Interviewer: The target is a KTSC domain-containing protein: MTTTENAPATTTELDELKAGLEDGHEVWSAGDEIELDSGNVYKCVSHKQVDSRRWVSIHYVIMESPTGRFYRYVEEQPLTEYQEASGIDVSTLREVFAKEKTIRVWVER

The starting minibinder is: MSAAERLAREVLRYVEAGDIEAALRVQLRAVGVTDPREVDRLARRRADSYAAKGKIEALRRILNHLVLFGRISKETYFKVMKVARSR

Predicted structure:
């Protein structure tokens, strides 16, 4: 028995966010939001450089959906005013999940 | 109207007219590319590729660059892109 009547919420949100990014919605830092024509709001929870190349920086961008799910895409930014970059790569868009990590930090009292 | 909003709307006007090279010249000058030969060379080199991506994507790339290098605000970006999408 196969049930194919509705797309999973993840698939629907992926398609919506992809279309929004392709339609020029963009974020630059955690706290930025994308409000789509549907009224759905996606919030940037992380916008971090993860690599640097000669001309560009590579960023992982994490967006939180209205249903509390998280989606990641890769963005390439120019390092200088003379450079251009490919920008958002929507083909990298996929659902991701938080994983807890314990770290030791050193503080003074 | 602020100088940043005038800049972004100038870019929008050129992109809507299909003059992507002019929009790119505006962008490059605004971010401080001072050598007019480099402005011309870069704008000419990039214009066809940006035009091929469609007007919304061309506009997004040009305005995002202005945000990244501090020439327009995020708020100006959103305002102008909303206008462009409504056309």
């Amino acid at each position: 028995m196969t049930t194919t009547e509705n797309a999973p919420a993840t698939t629907t949100e992926l398609d919506e966010l992809k279309a929004g990014l392709e339609d020029g919605h963009e974020v630059w830092s955690a706290g930025d939001e994308i409000e789509l024509d549907s009224g759905n709001v996606y919030k940037c929870v992380s916008h971090k450089q993860v690599d640097s190349r000669r001309w560009v920086s590579i960023h992982y961008v994490i967006m939180e959906s209205p249903t509390g799910r998280f989606y990641r895409y890769v963005e390439e930014q120019p390092l200088t005013e003379y450079q251009e970059a490919s920008g958002i790569d929507v083909s990298t868009l996929r659902e991701v999940f938080a994983k807890e990590k314990t770290i030791r930090v050193w503080v003074e009292r | 109207m602020s100088a940043a909003e005038r800049l972004a709307r100038e870019v929008l006007r050129y992109v809507e007219a299909g003059d992507i090279e002019a929009a790119l010249r505006v962008q490059l000058r605004a971010v401080g590319v001072t050598d007019p030969r480099e402005v011309d060379r870069l704008a000419r080199r990039r214009a066809d590729s940006y035009a091929a991506k469609g007007k919304i994507e061309a506009l997004r790339r040009i305005l995002n660059h202005l945000v990244l290098f501090g020439r327009i605000s995020k708020e100006t970006y959103f305002k102008v892109m909303k206008v462009a999408r409504s056309r």

Designer: All structures and binding outcomes here are computed predictions, and none has been measured.

Interviewer: Claim: the binder's p.Ile56Pro variant binds better than the starting design. Agree or disagree?

Designer: Disagree; it is predicted to bind worse. Ile56, in binder helix 4, rests against target Asp23, while proline makes no lasting contact. Proline also lacks a backbone amide hydrogen, so it may unsettle the helix.

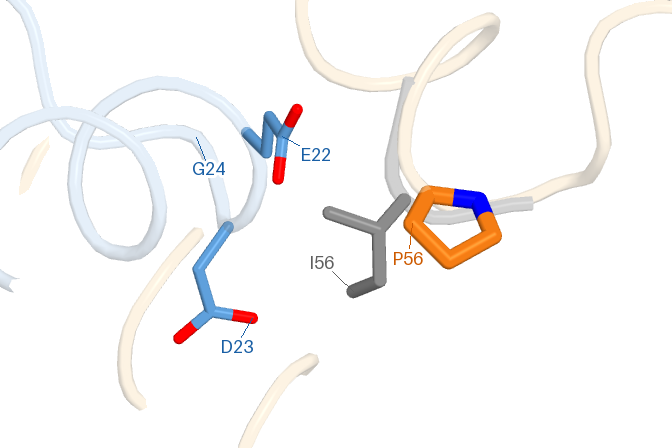
The p.Ile56Pro site, with the old side chain in gray, the new one in orange, and target Glu22, Asp23 and Gly24 in blue. The close-ups each come from a single predicted structure, whose polar contacts are dashed; the text counts only contacts that most of the models share.

Interviewer: Rate p.Phe69Arg: helps, hurts, or neutral?

Designer: It hurts predicted binding badly. Phe69, in helix 4, lies against target Pro78, Thr80 and Glu81. Arginine trades that packing for a salt bridge to Glu81, and binder His65 loses its hydrogen bonds to the target backbone. A charge pair seems a poor replacement for a ring covering this surface.

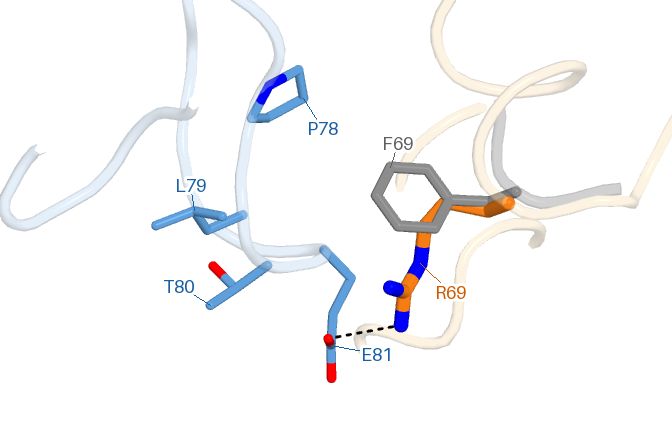
The p.Phe69Arg substitution beside target Pro78, Leu79, Thr80 and Glu81.

Interviewer: Does p.Tyr77Arg retain less affinity than the running best?

Designer: Yes, far less is predicted. Tyr77, in helix 5, nestles against target Glu26 and Trp28 and hydrogen-bonds to Glu26 and the Gly24 backbone. The variant cannot be placed reliably on the target, so its contacts are unknown. The site probably needs tyrosine's combination of ring and hydroxyl.

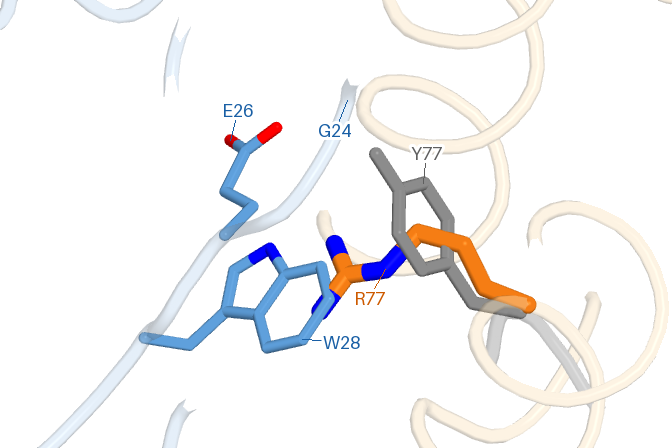
The p.Tyr77Arg variant laid onto the earlier pose, with target Gly24, Glu26 and Trp28.

Interviewer: Claim: p.Arg85Asn improves on the running best. Agree or disagree?

Designer: Disagree; the prediction is about equal, so arginine stays. Arg85, in helix 5, touches target Asp23 and His25 and forms a salt bridge with Asp23. Asparagine keeps only the hydrogen bond to that aspartate's backbone, which suggests the salt bridge is dispensable.

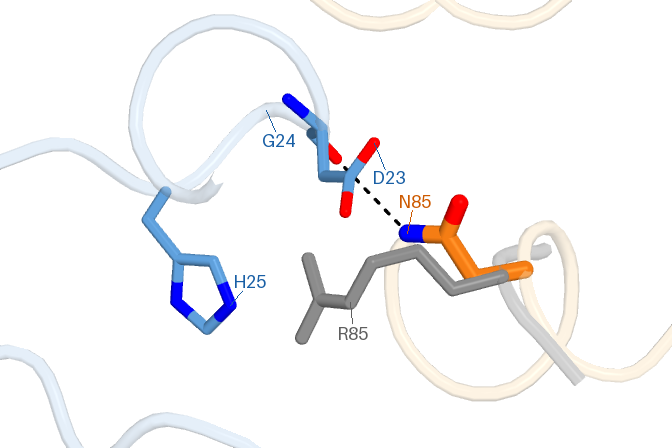
The p.Arg85Asn substitution near target Asp23, Gly24 and His25.

Interviewer: Does p.Arg46Tyr help, hurt, or make no difference?

Designer: It is predicted to be neutral and is not kept. At this helix 3 position, tyrosine still leans on target Glu84 but loses arginine's hydrogen bond to the Tyr82 backbone. Binder Tyr50 picks up contacts with target Glu84 and Ala85, which may compensate.

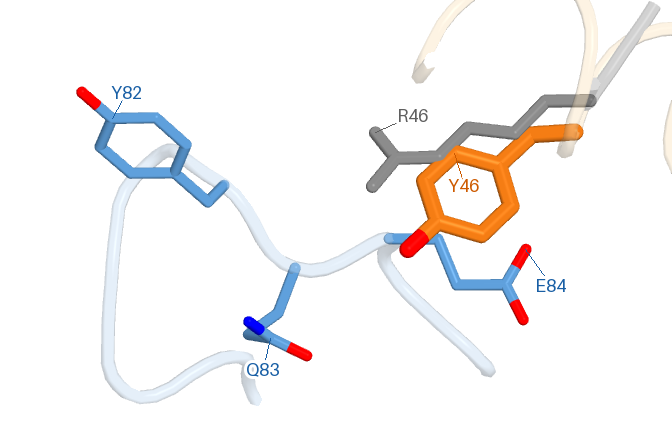
The p.Arg46Tyr substitution near target Tyr82, Gln83 and Glu84.

Interviewer: Does p.Thr34Glu give up any affinity?

Designer: No, predicted affinity is about the same, and the running best stands. Neither threonine nor glutamate in this binder loop makes a persistent contact with the target, so the added charge probably has little to act on.

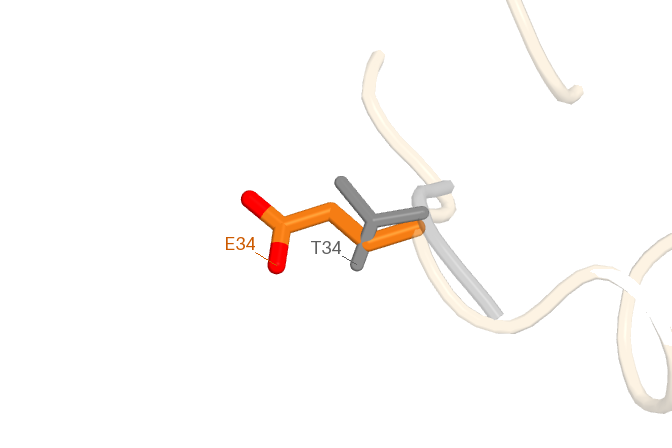
The p.Thr34Glu site, with no target residue close enough to draw.

Interviewer: Claim: p.Leu68Gln makes a better binder. Agree or disagree?

Designer: Disagree; modelled binding is weaker. Leu68, in helix 4, fits against target Trp28, Gln77 and Pro78. Glutamine touches only Gln77, and binder Asn64 loses its hydrogen bond to target Trp28. A polar amide probably suits these ring surfaces less well than leucine's branched hydrocarbon.

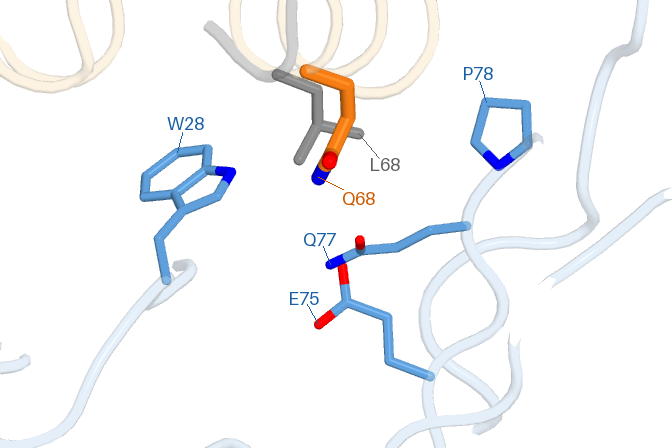
The p.Leu68Gln substitution among target Trp28, Glu75, Gln77 and Pro78.

Interviewer: Rate p.Leu68Met: helps, hurts, or neutral?

Designer: It hurts, by prediction. Methionine keeps leucine's contacts with target Gln77 and Pro78 but misses Trp28. Being hydrophobic is apparently not enough here, and a flexible, unbranched chain may fill the space less snugly.

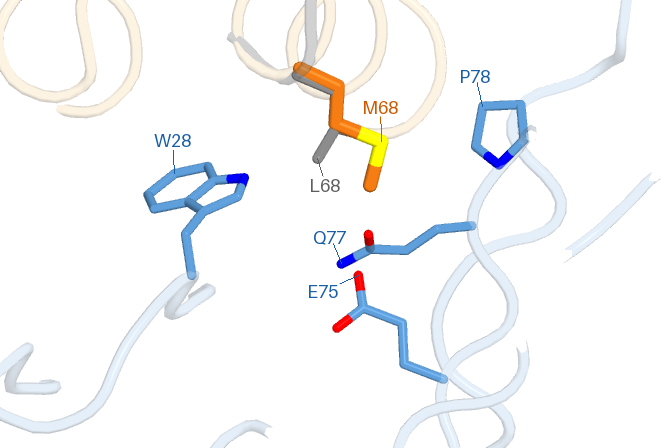
The p.Leu68Met substitution among target Trp28, Glu75, Gln77 and Pro78.

Interviewer: Does p.Arg85Glu retain less affinity than the running best?

Designer: Yes, the predicted loss is large. Glutamate gives up arginine's hold on target Asp23 and His25. Nearby contacts rearrange too: binder Arg60 loses its salt bridge to target Glu26, and binder Tyr77 loses its hydrogen bonds. Since neutral asparagine is tolerated, repulsion from target Asp23 is the likely cause.

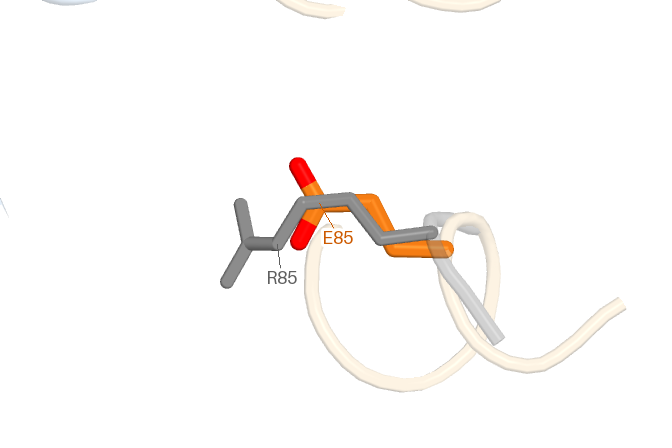
The p.Arg85Glu site, with the old binder laid onto the new pose and no target residue close enough to draw.

Interviewer: Claim: p.His65Arg beats the running best. Agree or disagree?

Designer: Disagree; it is expected to bind worse. His65, in helix 4, touches target Glu81 and hydrogen-bonds to the backbone of Glu81 and Gln83. Arginine keeps those bonds, adds another to Thr80 and shifts its packing to Pro78, while binder Asn64 loses its bond to target Trp28. These mixed changes do not clearly explain the decline.

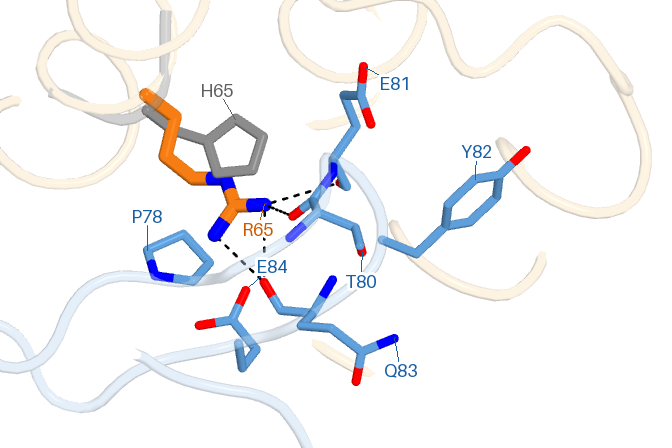
The p.His65Arg substitution near target Pro78, Thr80, Glu81 and Gln83.

Interviewer: Is p.Arg60Ala helpful, harmful, or neutral?

Designer: Very harmful to predicted binding. Arg60, in helix 4, lies against target Gly24 and forms a salt bridge with Glu26. Alanine has neither the reach nor the charge for that, and the variant has no trustworthy bound arrangement. The arginine probably helps anchor the binder on this acidic loop.

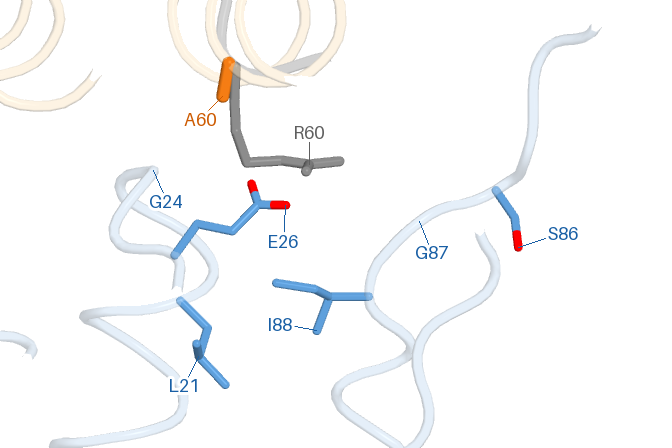
The p.Arg60Ala variant laid onto the earlier pose, with target residues including Gly24, Glu26 and Ser86.

Interviewer: Does p.Phe69Met hold the target less tightly?

Designer: Yes, much less tightly in the prediction. Methionine still meets target Thr80 and Glu81 but loses Pro78, and binder His65 again loses its bonds to the target backbone. Together with the arginine result, this suggests that a flexible chain cannot stand in for a flat aromatic face.

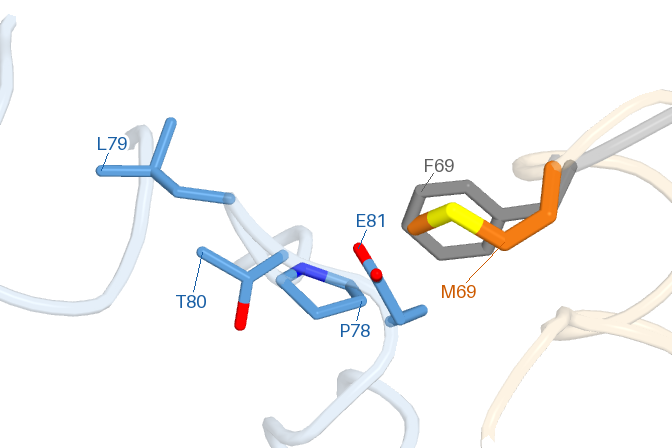
The p.Phe69Met substitution beside target Pro78, Leu79, Thr80 and Glu81.

Interviewer: Claim: p.Phe69Trp is a better binder than the running best. Agree or disagree?

Designer: Agree; it is predicted to bind better and becomes the running best. Tryptophan keeps the contacts with target Pro78, Thr80 and Glu81 and extends to Leu79, so its broader ring system probably covers this stretch more fully. Binder His65 loses its backbone hydrogen bonds here as well, so that loss alone cannot explain the arginine and methionine results.

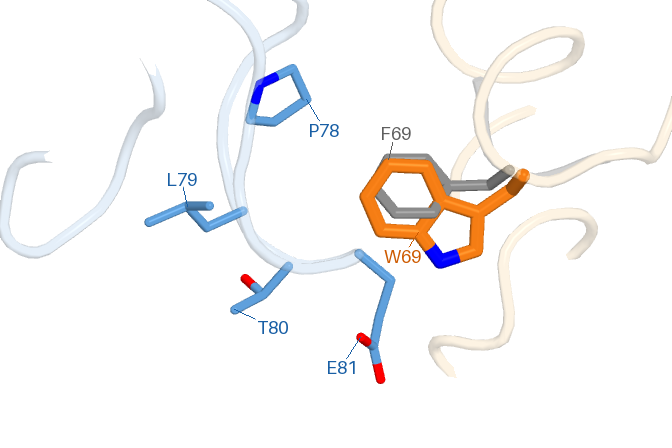
The p.Phe69Trp substitution beside target Pro78, Leu79, Thr80 and Glu81.

Interviewer: Rate p.Phe78Arg, added to that design: helps, hurts, or neutral?

Designer: It helps predicted binding and is carried forward with Trp69. Phe78, in helix 5, rests on target Trp28, whereas arginine forms a salt bridge with target Asp32. The exchange may pay because binder Val67, Lys74 and Tyr77 still cover Trp28, leaving this position free to pair with an acid.

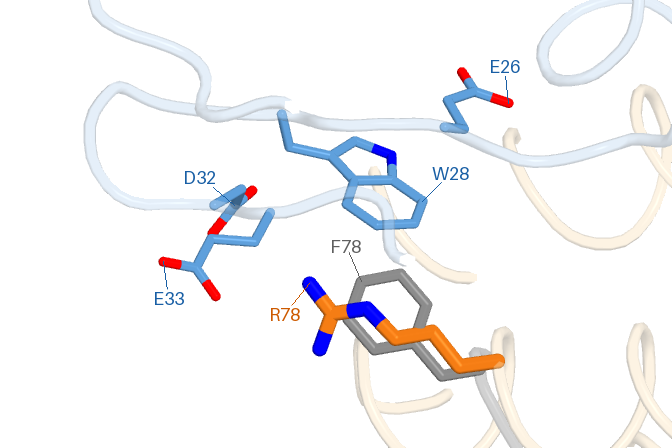
The p.Phe78Arg substitution near target Glu26, Trp28, Asp32 and Glu33.

Interviewer: Does p.Arg61His retain less affinity than this running best?

Designer: No, computed affinity is about level, and arginine stays. Arg61, in helix 4, touches target Ser86 and bonds to its backbone. Histidine loses the packing but hydrogen-bonds to the backbone of Ala85 and Ser86. Binder Asn64 and Tyr77 lose bonds to target Glu26, perhaps offset by new bonds from binder Arg60 to the target backbone.

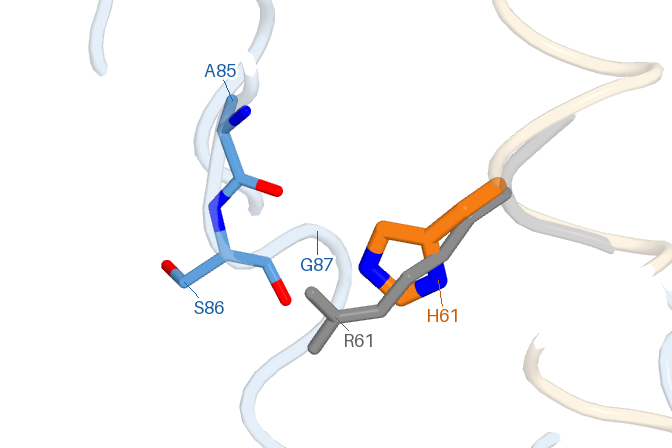
The p.Arg61His substitution near target Ala85, Ser86 and Gly87.

Interviewer: Claim: p.Leu42Met strengthens binding. Agree or disagree?

Designer: Disagree; it is modelled as about equal and is not adopted. Leu42, in helix 3, only grazes target Tyr82, while methionine settles against it. Other contacts come and go, including the loss of binder Arg61's bond to target Ser86, with no apparent net benefit.

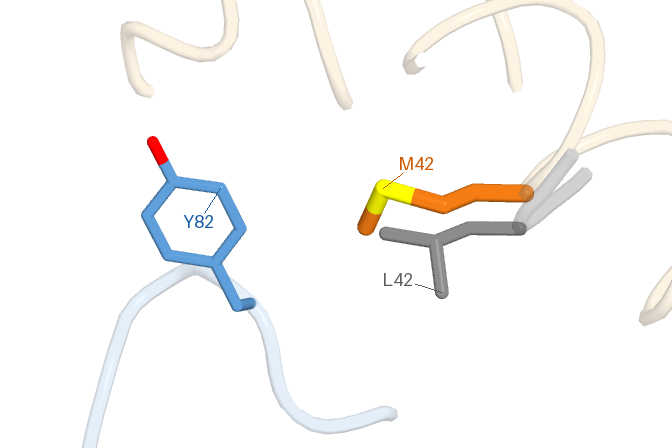
The p.Leu42Met substitution beside target Tyr82.

Interviewer: Does p.Leu68Val help, hurt, or change nothing?

Designer: It is predicted to hurt. In the running best, binder Leu68 sits against target Gln77 and Pro78, which the shorter valine scarcely reaches. Binder Trp69 also loses contact with Pro78. Taken with glutamine and methionine, this points to a need for leucine's particular length and shape.

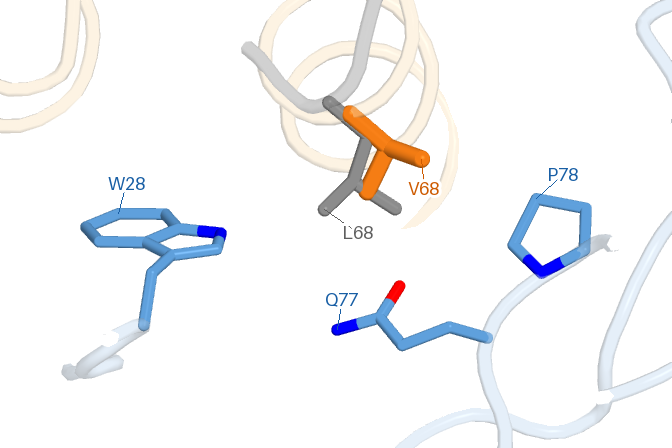
The p.Leu68Val substitution near target Trp28, Gln77 and Pro78.

Interviewer: Does p.Arg46His retain less affinity?

Designer: No, about the same is expected, so arginine remains. Binder Arg46 now has a salt bridge to target Glu84 as well as its bond to the Tyr82 backbone. Histidine gives these up but still touches Glu84 and hydrogen-bonds to it. As with tyrosine, a positive charge seems unnecessary here.

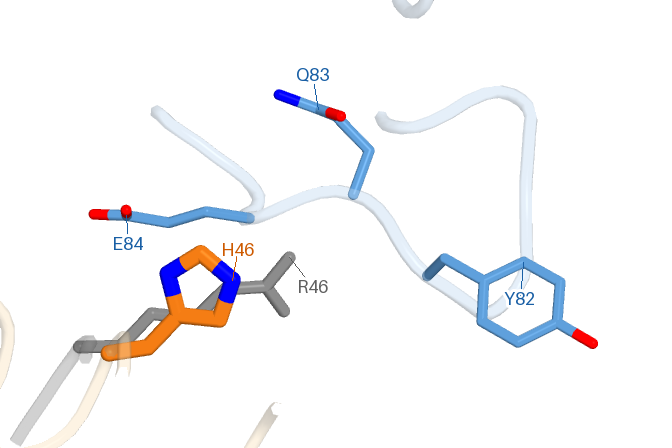
The p.Arg46His substitution near target Tyr82, Gln83 and Glu84.

Interviewer: Which design is best overall?

Designer: The p.Phe69Trp/p.Phe78Arg variant, which is predicted to bind far better than the start and has a confidently modelled interface.

Its sequence is: MSAAERLAREVLRYVEAGDIEAALRVQLRAVGVTDPREVDRLARRRADSYAAKGKIEALRRILNHLVLWGRISKETYRKVMKVARSR

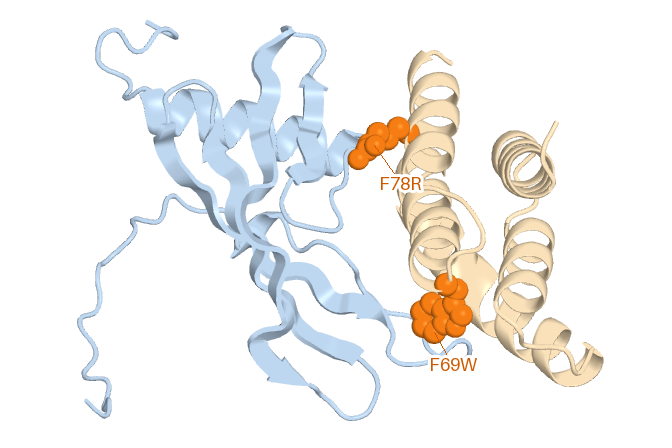
The whole final complex, with the target in pale blue, the binder in pale orange, and binder Trp69 and Arg78 as orange spheres.

Interviewer: What does this target want from a binder?

Designer: The predictions favor well-fitted packing and well-placed positive charge, mainly from binder helices 4 and 5. Binder position 69 does best with a large aromatic, tryptophan, spread over target Pro78 through Glu81. Beside it, position 68 prefers leucine to every alternative tried, and position 65 prefers histidine to arginine despite arginine's extra hydrogen bonding.

Around target Gly24, Glu26 and Trp28, binder Arg60 and Tyr77 appear to be the anchors, one supplying a long, positive side chain and the other a ring with a hydroxyl. Arginine at binder position 78 adds a favorable pairing with target Asp32. Binder positions 34, 42, 46 and 61 tolerate the substitutions tried without gaining from them.

The predictions argue against proline at binder position 56, shortening Arg60, and an acid at position 85, which accepts arginine or asparagine. They also warn against adding arginine simply because the target is acidic: it helps at binder position 78 but is very costly in place of the rings at 69 and 77.